The target is an ArsR/SmtB family transcription factor from Brevibacterium oceani: MPNADADERDDAVFKALANPTRRRILDLVRTGPLSTGEVCEAFPDLDRTTVLQHIRVLEGAELLTGRKEGRTRQLALAPLPIKRIHDRWIDDYTRAAVGLLARLDDET

The starting binder is a 65-residue minibinder: SKSRKERKVERLEKVNRDFSDVLEAIADEEKNGGTPWDPRYNRLAGEALDLLIEFMELVAELFEE

In silico complex, binder last:
């Protein structure tokens, strides 16, 4: 059970990051919190509904956190799922990648 | 001189060390009551994101061959 839930959360993060629009949204908020309206304004070529769906995906992945401030909802970059991925995956992926590179270079 | 493979390995190892360092700094901010709404926490979160994206790109390059 714990591994299955953690796998689902990690999958959500990787899927959220696999989209260039969502990565651009995260780039916008890394310089400071922005309202949902401000994020939508940065993508004038996209329907507002499309941008809001991207925001919901990022919030579902916990990469964005929201806070209501008056009439607006402010969004900030949240590092918790990044920490989870590091704690579970990065050492394993690094070892696998290093091992793969070593096998590819065995010919030299 | 260093081979192309050795440079890739060093890059991955550096990313992993930098990643660990940034996450420790975030943990220290959290012990002092830091949240995503604090400027230093926000900068560290951005650094962690950069490192995750760099890691994903390096992994994708390695597994597309």
């Amino acid at each position: 059970m714990p591994n299955a839930d953690a796998d689902e959360r990690d999958d959500a993060v990787f899927k959220a990051l696999a989209n260039p629009t969502r990565r651009r949204i995260l780039d916008l908020v890394r310089t400071g919190p922005l309202s949902t309206g401000e994020v939508c304004e940065a993508f004038p070529d996209l329907d507002r509904t499309t941008v809001l769906q991207h925001i919901r995906v990022l919030e579902g992945a916990e990469l964005l956190t929201g806070r209501k401030e008056g009439r607006t909802r402010q969004l900030a970059l949240a590092p918790l799922p990044i920490k989870r991925i590091h704690d579970r995956w990065i050492d394993d992926y690094t070892r696998a990648a290093v091992g793969l590179l070593a096998r590819l270079d065995d010919e030299t | 001189s260093k081979s192309r493979k050795e440079r890739k390995v060093e890059r991955l190892e550096k990313v992993n060390r930098d990643f660990s360092d940034v996450l420790e700094a975030i943990a220290d901010e959290e012990k002092n009551g830091g949240t995503p709404w604090d400027p230093r926490y926000n900068r560290l979160a951005g650094e962690a994101l950069d490192l995750l994206i760099e890691f994903m790109e390096l992994v994708a390059e390695l597994f597309e061959e």

The site is a largely helical face of the target, taking in L17 to R30 and the stretch from P79 to D105, with strands around T65 and L75. The binder meets it with two helices and their connecting loop. All structures here are models, so every effect on binding is a prediction, not a measurement. Each mutant alters the binder and is compared with the template, the best design so far.

What does L12→H/A45→G/F63→L do to the starting binder?

Prediction: The mutations are neutral together, and the template stays. In the binder's first helix, H12 grazes target T94 and A97 as leucine did. In the second, G45 loosens the contact with target L77 and P79, and L63 loses target L100. Binder S20 also drops its hydrogen bond to target H86. These contacts appear dispensable here.

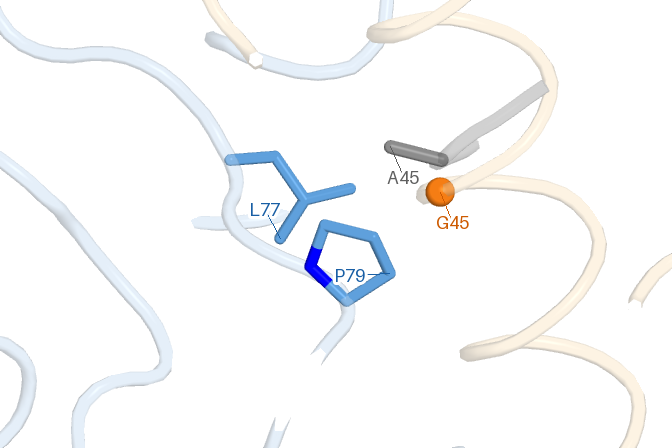
A45→G beside target L77 and P79, with the old side chain gray, the new one orange and target residues blue. Each close-up shows one of several predicted models, with close polar atoms joined by dashes; the text follows the consensus of the predictions, so the two can differ.

How does Y41→R/M56→L fare?

Prediction: Affinity is lower, so the template is kept. Both positions lie in the second helix. L56 meets target F14 as methionine did, but R41 only brushes target P79, where tyrosine rested. Losing a ring against proline may be the cost, despite new hydrogen bonds from binder N42 to the target backbone.

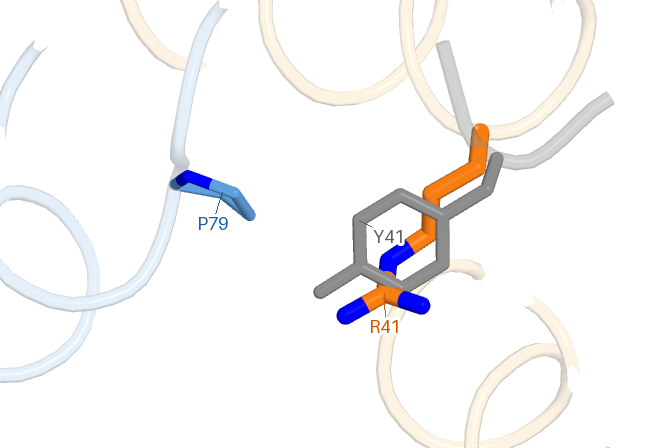
Y41→R beside target P79.

What about K14→R/A48→S?

Prediction: The modelled interface improves, and this mutant becomes the template. Binder position 14, in the first helix, has no lasting target contact with either side chain. S48, in the second, lightly touches target P79 as well as I82, which alanine already grazed. So small a change does not explain the gain.

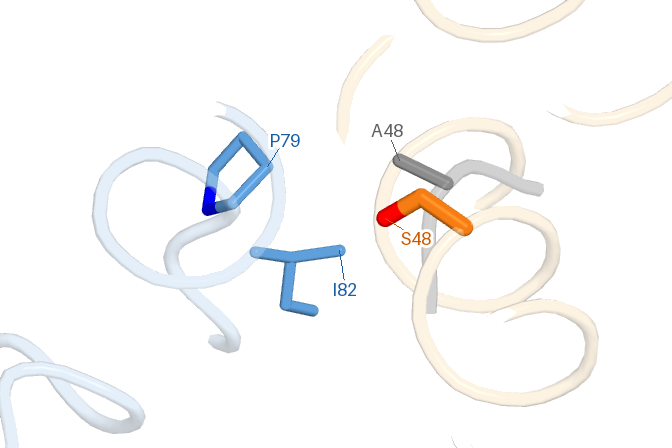
A48→S near target P79 and I82.

What follows from I26→V/D50→Y?

Prediction: The pair is deleterious and is dropped. The shorter V26, in the first helix, hardly reaches target P79. Y50, in the second, gives up aspartate's salt bridge to target R30, and the binder's G46 backbone loses its hydrogen bond to that arginine. R30 probably prefers an acidic partner, though the lost packing may also matter.

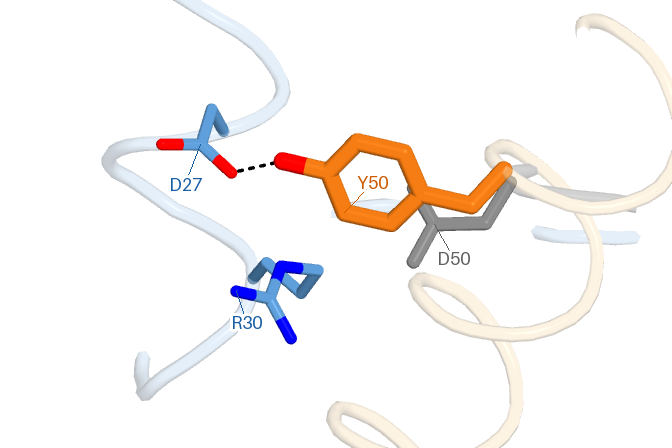
D50→Y near target D27 and R30.

How does N16→R/F19→L/F55→Y compare?

Prediction: Affinity is higher, and all three mutations are carried forward. R16 trades hydrogen bonds to target H86 and D91 for a salt bridge to D91 and packing against I90 and T94. L19 keeps target H86 but leaves I82 and I90. In the second helix, Y55 retains phenylalanine's contacts with target I90 and Y93, while its hydroxyl adds hydrogen bonds to T94 and the nearby backbone. These may help, but no mutation is tested alone.

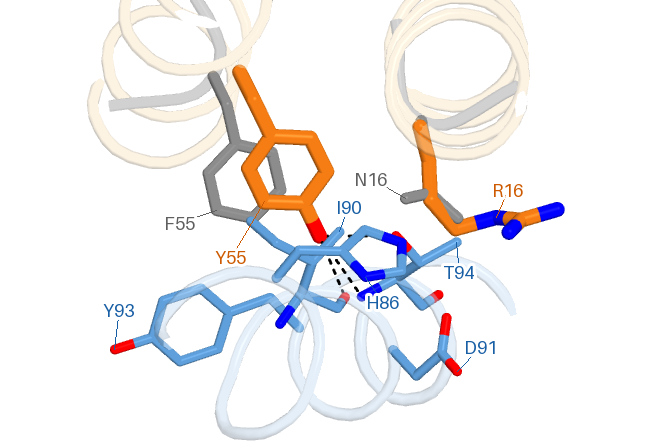
N16→R and F55→Y with target H86, I90, D91, Y93 and T94.

What happens with R43→P/L52→M/Y55→R?

Prediction: The combination is severely damaging and is discarded. The mutant has no reliable bound pose, so its contacts are unknown. In the template, R43 skims target R30, L52 lies against target I82 and I85, and Y55 bonds to target T94. Proline could distort the second helix, and arginine may be a poor substitute for the ring beside target I90.

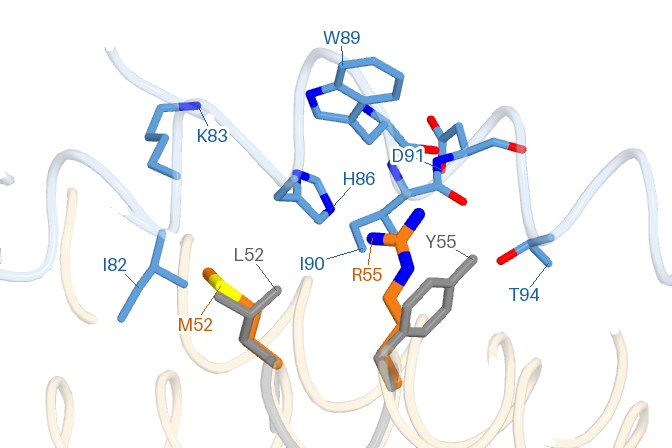
Y55→R and L52→M overlaid on the template's pose, near target I82, H86, I90 and T94.

What is the effect of V9→I/V59→A?

Prediction: It is neutral, leaving the template unchanged. The larger I9, early in the first helix, adds target A97 to valine's contacts with V98 and L101. A59, late in the second, loses a faint touch with target Y93. Either both changes matter little or they cancel.

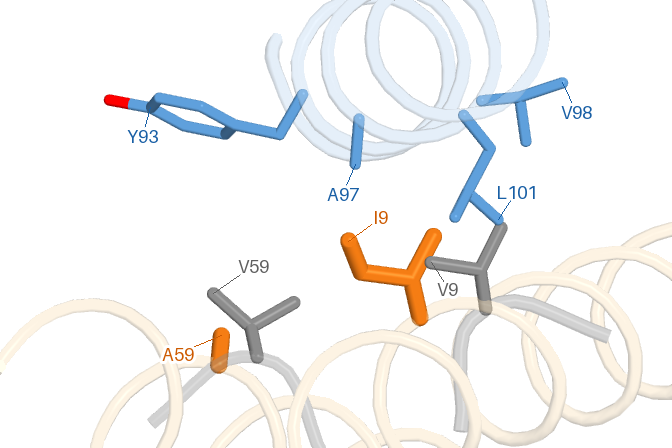
V9→I and V59→A with target Y93, A97, V98 and L101.

How does L19→M/L23→Y/E47→D turn out?

Prediction: Affinity is much lower, and the template stands. M19 adds target I90 to its contact with H86. Y23 keeps target K83 and H86, reaches I82 and hydrogen-bonds to the K83 backbone. D47 loses a slight touch with target R30, and binder S48 slips off target I82. The contacts do not account for so large a loss, though tyrosine may be too bulky here.

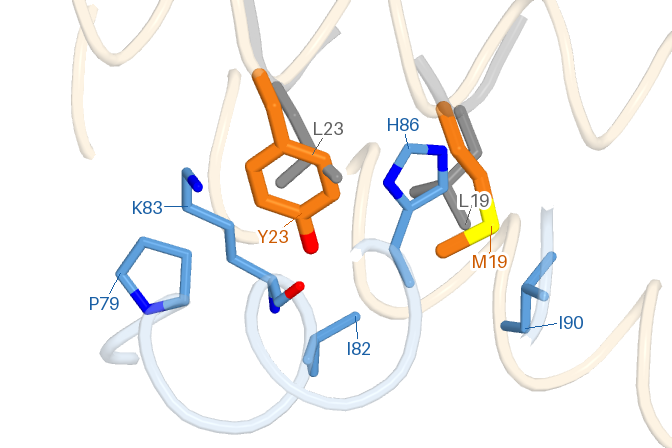
L23→Y and L19→M with target I82, K83, H86 and I90.

What does R16→N/I53→F bring?

Prediction: The pair is beneficial and enters the template. The restored N16 gives up the salt bridge but again hydrogen-bonds to target H86 and D91. In the second helix, F53 lies against target R23, where isoleucine had no lasting contact; aromatic rings often pair well with arginine. Binder A27 and E30 also gain contact with target K83 and L80. The reversal suggests that R16 was not essential.

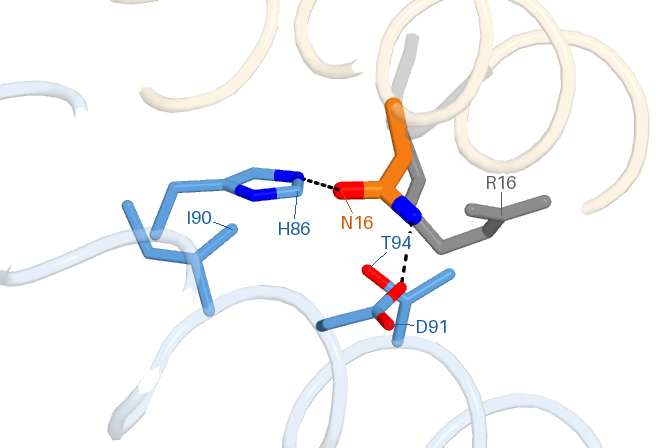
R16→N with target H86, I90, D91 and T94.

And E30→N/F53→L?

Prediction: The modelled interface deteriorates, so neither mutation is kept. N30, at the end of the first helix, loses glutamate's contact with target L80. L53 still meets target R23 and adds L17, but binder L49 and D50 lose packing against target R30. Leucine may be unable to stand in for the flat ring.

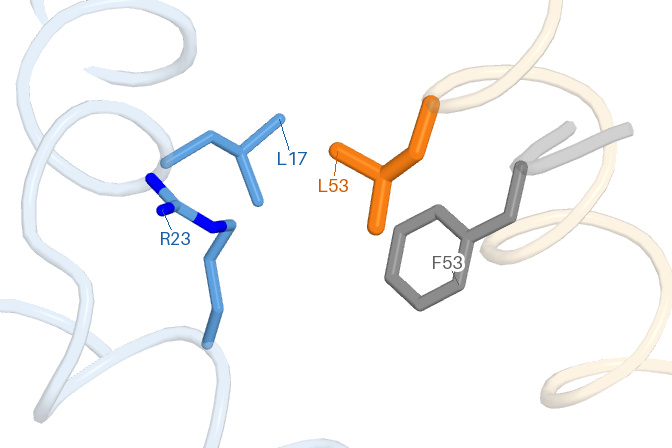
F53→L beside target L17 and R23.

What comes of F53→L/Y55→W?

Prediction: This is deleterious, and the template holds. L53 now only grazes target L17 and R23. W55 spreads across target W89, I90 and Y93 and keeps a hydrogen bond to T94, but loses tyrosine's bonds to the target backbone. Both mutants carrying L53 fall behind, which supports phenylalanine there without clearing tryptophan at 55.

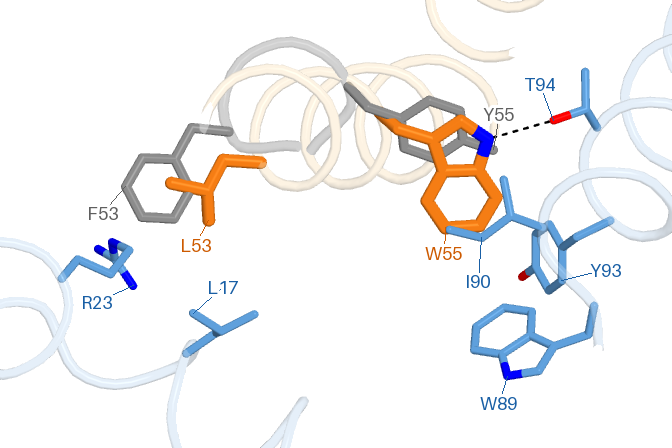
Y55→W and F53→L with target L17, R23, W89, I90, Y93 and T94.

How does E30→G/Y55→H perform?

Prediction: The change is advantageous, giving a new template. G30 no longer touches target L80, so that contact is unlikely to explain the earlier loss with N30. H55 keeps the packing against target I90 and the hydrogen bond to T94, without the backbone bonds. A compact polar ring may suit this spot, but the contacts show no clear source of the gain.

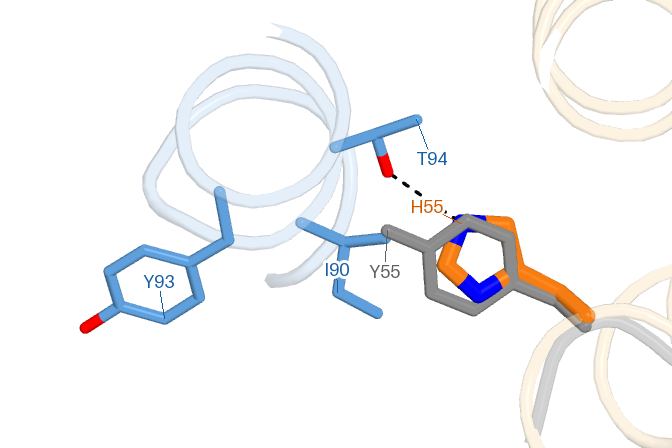
Y55→H with target I90, Y93 and T94.

What happens with L23→W/E24→Y?

Prediction: Affinity falls sharply, and the mutant is set aside. In the first helix, W23 keeps target I82 and K83 but exchanges H86 for P79. Y24 loses glutamate's salt bridge to target K83, although it also removes a like charge near target D87. Binder A27 leaves K83 too. Both extra bulk and the missing charge pair could contribute.

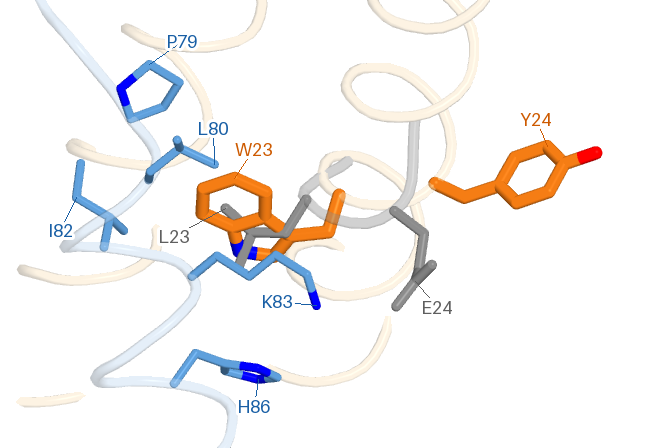
L23→W and E24→Y with target P79, I82, K83 and H86.

What about L12→M/L23→Y?

Prediction: The pair is strongly deleterious and is not adopted. M12 touches target T94 more loosely than leucine. Of leucine's three target partners, Y23 retains only K83, and binder E24 and A27 lose their hold on that lysine. All three mutants with an aromatic at 23 fare badly, suggesting that a large ring fits poorly there.

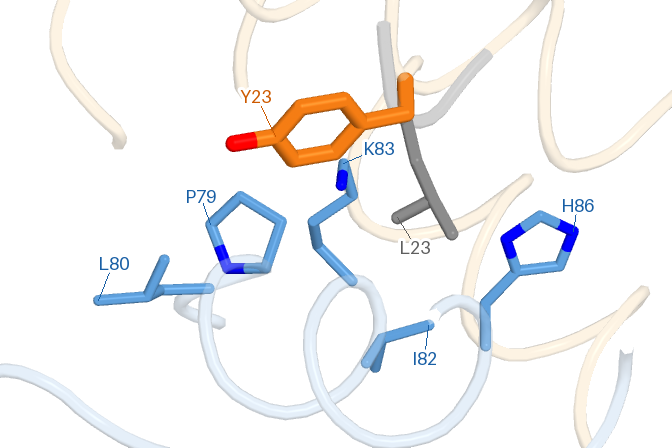
L23→Y with target I82, K83 and H86.

How does L12→N/E24→P behave?

Prediction: It is highly damaging, so the template remains. No binding arrangement can be modelled with confidence. The mutations remove the leucine beside target T94 and the glutamate paired with target K83. Proline, which lacks a backbone NH, may also break the first helix.

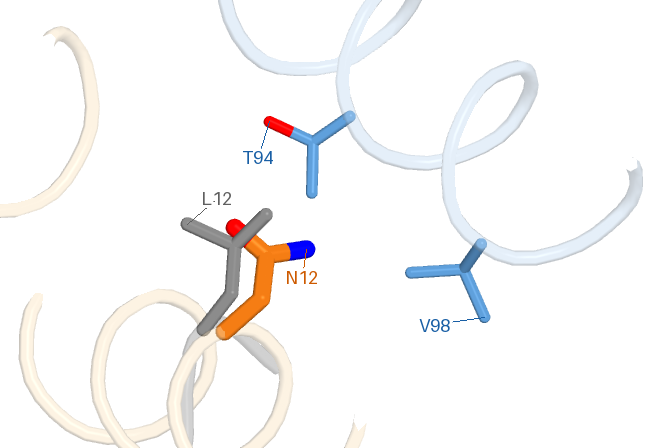
L12→N near target T94 and V98.

What does L19→E/P36→L do?

Prediction: The modelled interface deteriorates greatly, and both mutations are rejected. E19 still meets target H86, and L36, in the loop, still meets target T65 and A78. However, binder E24 and A27 lose target K83. A charge near the nonpolar target I82 and I90, or a loop freed of its rigid proline, might shift the binder.

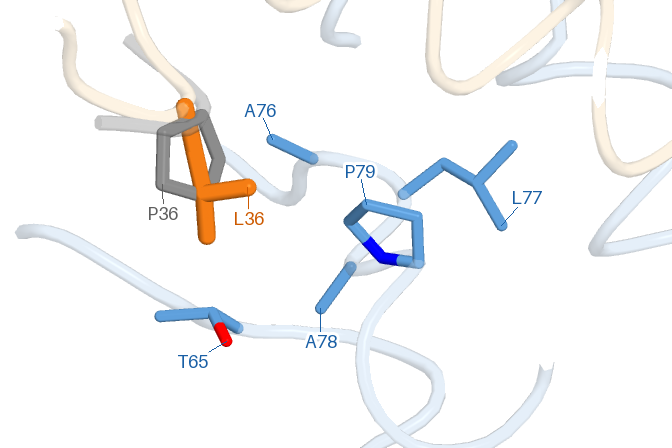
P36→L with target T65, A76, L77, A78 and P79.

What is the result of N42→L/A45→M?

Prediction: Affinity is far lower, and the template is retained. Early in the second helix, L42 presses against target G32 and P33, which asparagine only skimmed. M45 meets target L77 and P79 as alanine did, while binder P36 loses target T65 and A78. The larger side chains may push the binder's loop away.

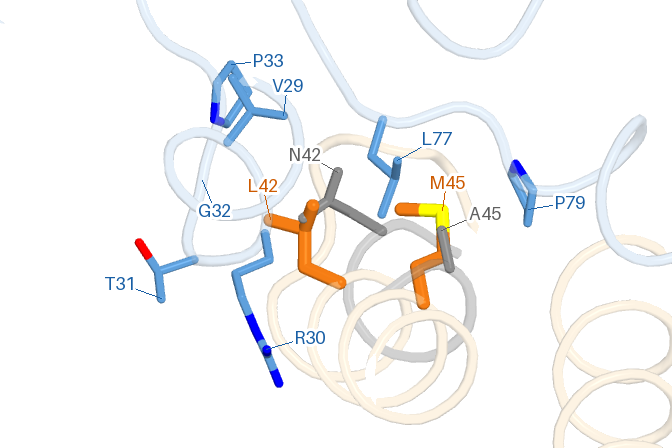
N42→L and A45→M with target G32, P33, L77 and P79.

How does E6→Q/N42→A compare?

Prediction: The pair is tolerated but brings no gain, so it is not carried forward. Q6, near the binder's N-terminus, removes a like charge beside target D105 and loosens that contact. A42 keeps only a faint touch with target R30. Asparagine's light contacts seem unnecessary, consistent with excess size being the trouble in the previous mutant.

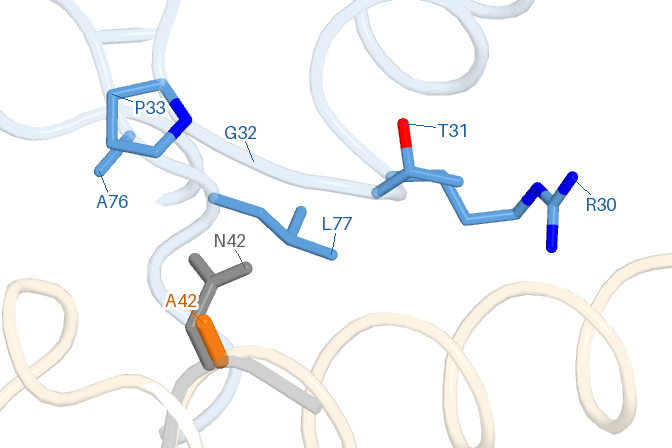
N42→A near target R30, G32, P33 and L77.

What follows from L12→Y/L49→I?

Prediction: The combination is very damaging and is dropped. Y12 shifts from target T94 to V98. In the second helix, I49 keeps target L26 and L77 but exchanges R30 for I82. Isoleucine's branching near the backbone may fit less well, or tyrosine may be too large; the contacts cannot separate these possibilities.

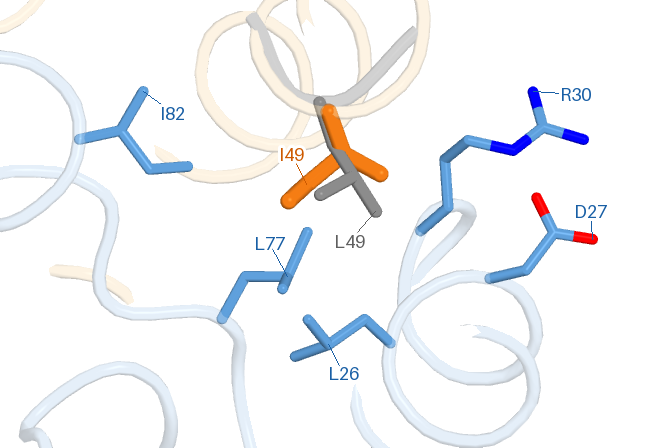
L49→I with target L26, R30, L77 and I82.

The best design overall is the template produced by E30→G/Y55→H: SKSRKERKVERLERVNRDLSDVLEAIADEGKNGGTPWDPRYNRLAGESLDLLFEHMELVAELFEE

It differs from the start by K14→R/F19→L/E30→G/A48→S/I53→F/F55→H. Its predicted affinity is much higher, and its interface is modelled with confidence.

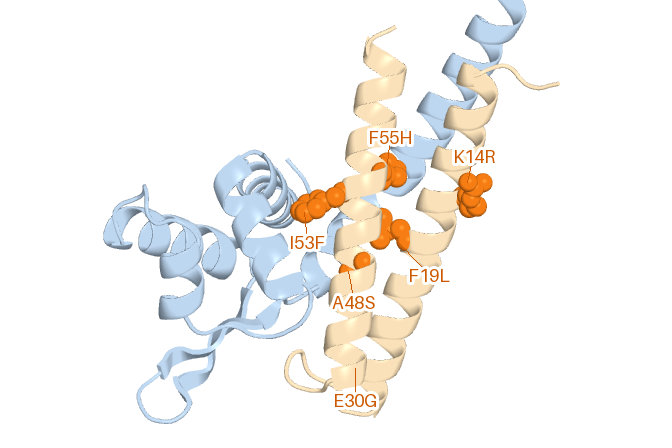
The final complex, with the target pale blue, the binder pale orange and side chains that differ from the start as orange spheres.

What does this target want from a binder? Since mutations always come in groups, each preference is an inference. On the first helix, the predictions favor N16 for hydrogen bonds to target H86 and D91, leucines at 19 and 23 against target H86, I26 against target P79, and an acidic residue at 24 for target K83. In the loop, binder W37 spans the target's strands from T65 to A76, though it is never varied, and P36 sits beside it.

On the second helix, the predictions favor a ring at 41 against target P79, small residues at 42 and 45, leucine at 49 against target L26 and L77, and D50 paired with target R30. They also favor phenylalanine at 53 against target R23, and at 55 a ring that can hydrogen-bond to target T94, with histidine in the best design.

The predictions argue against aromatics at binder position 23, bulk around 42 and 45, and proline within either helix. Additional contacts alone do not reliably raise predicted affinity.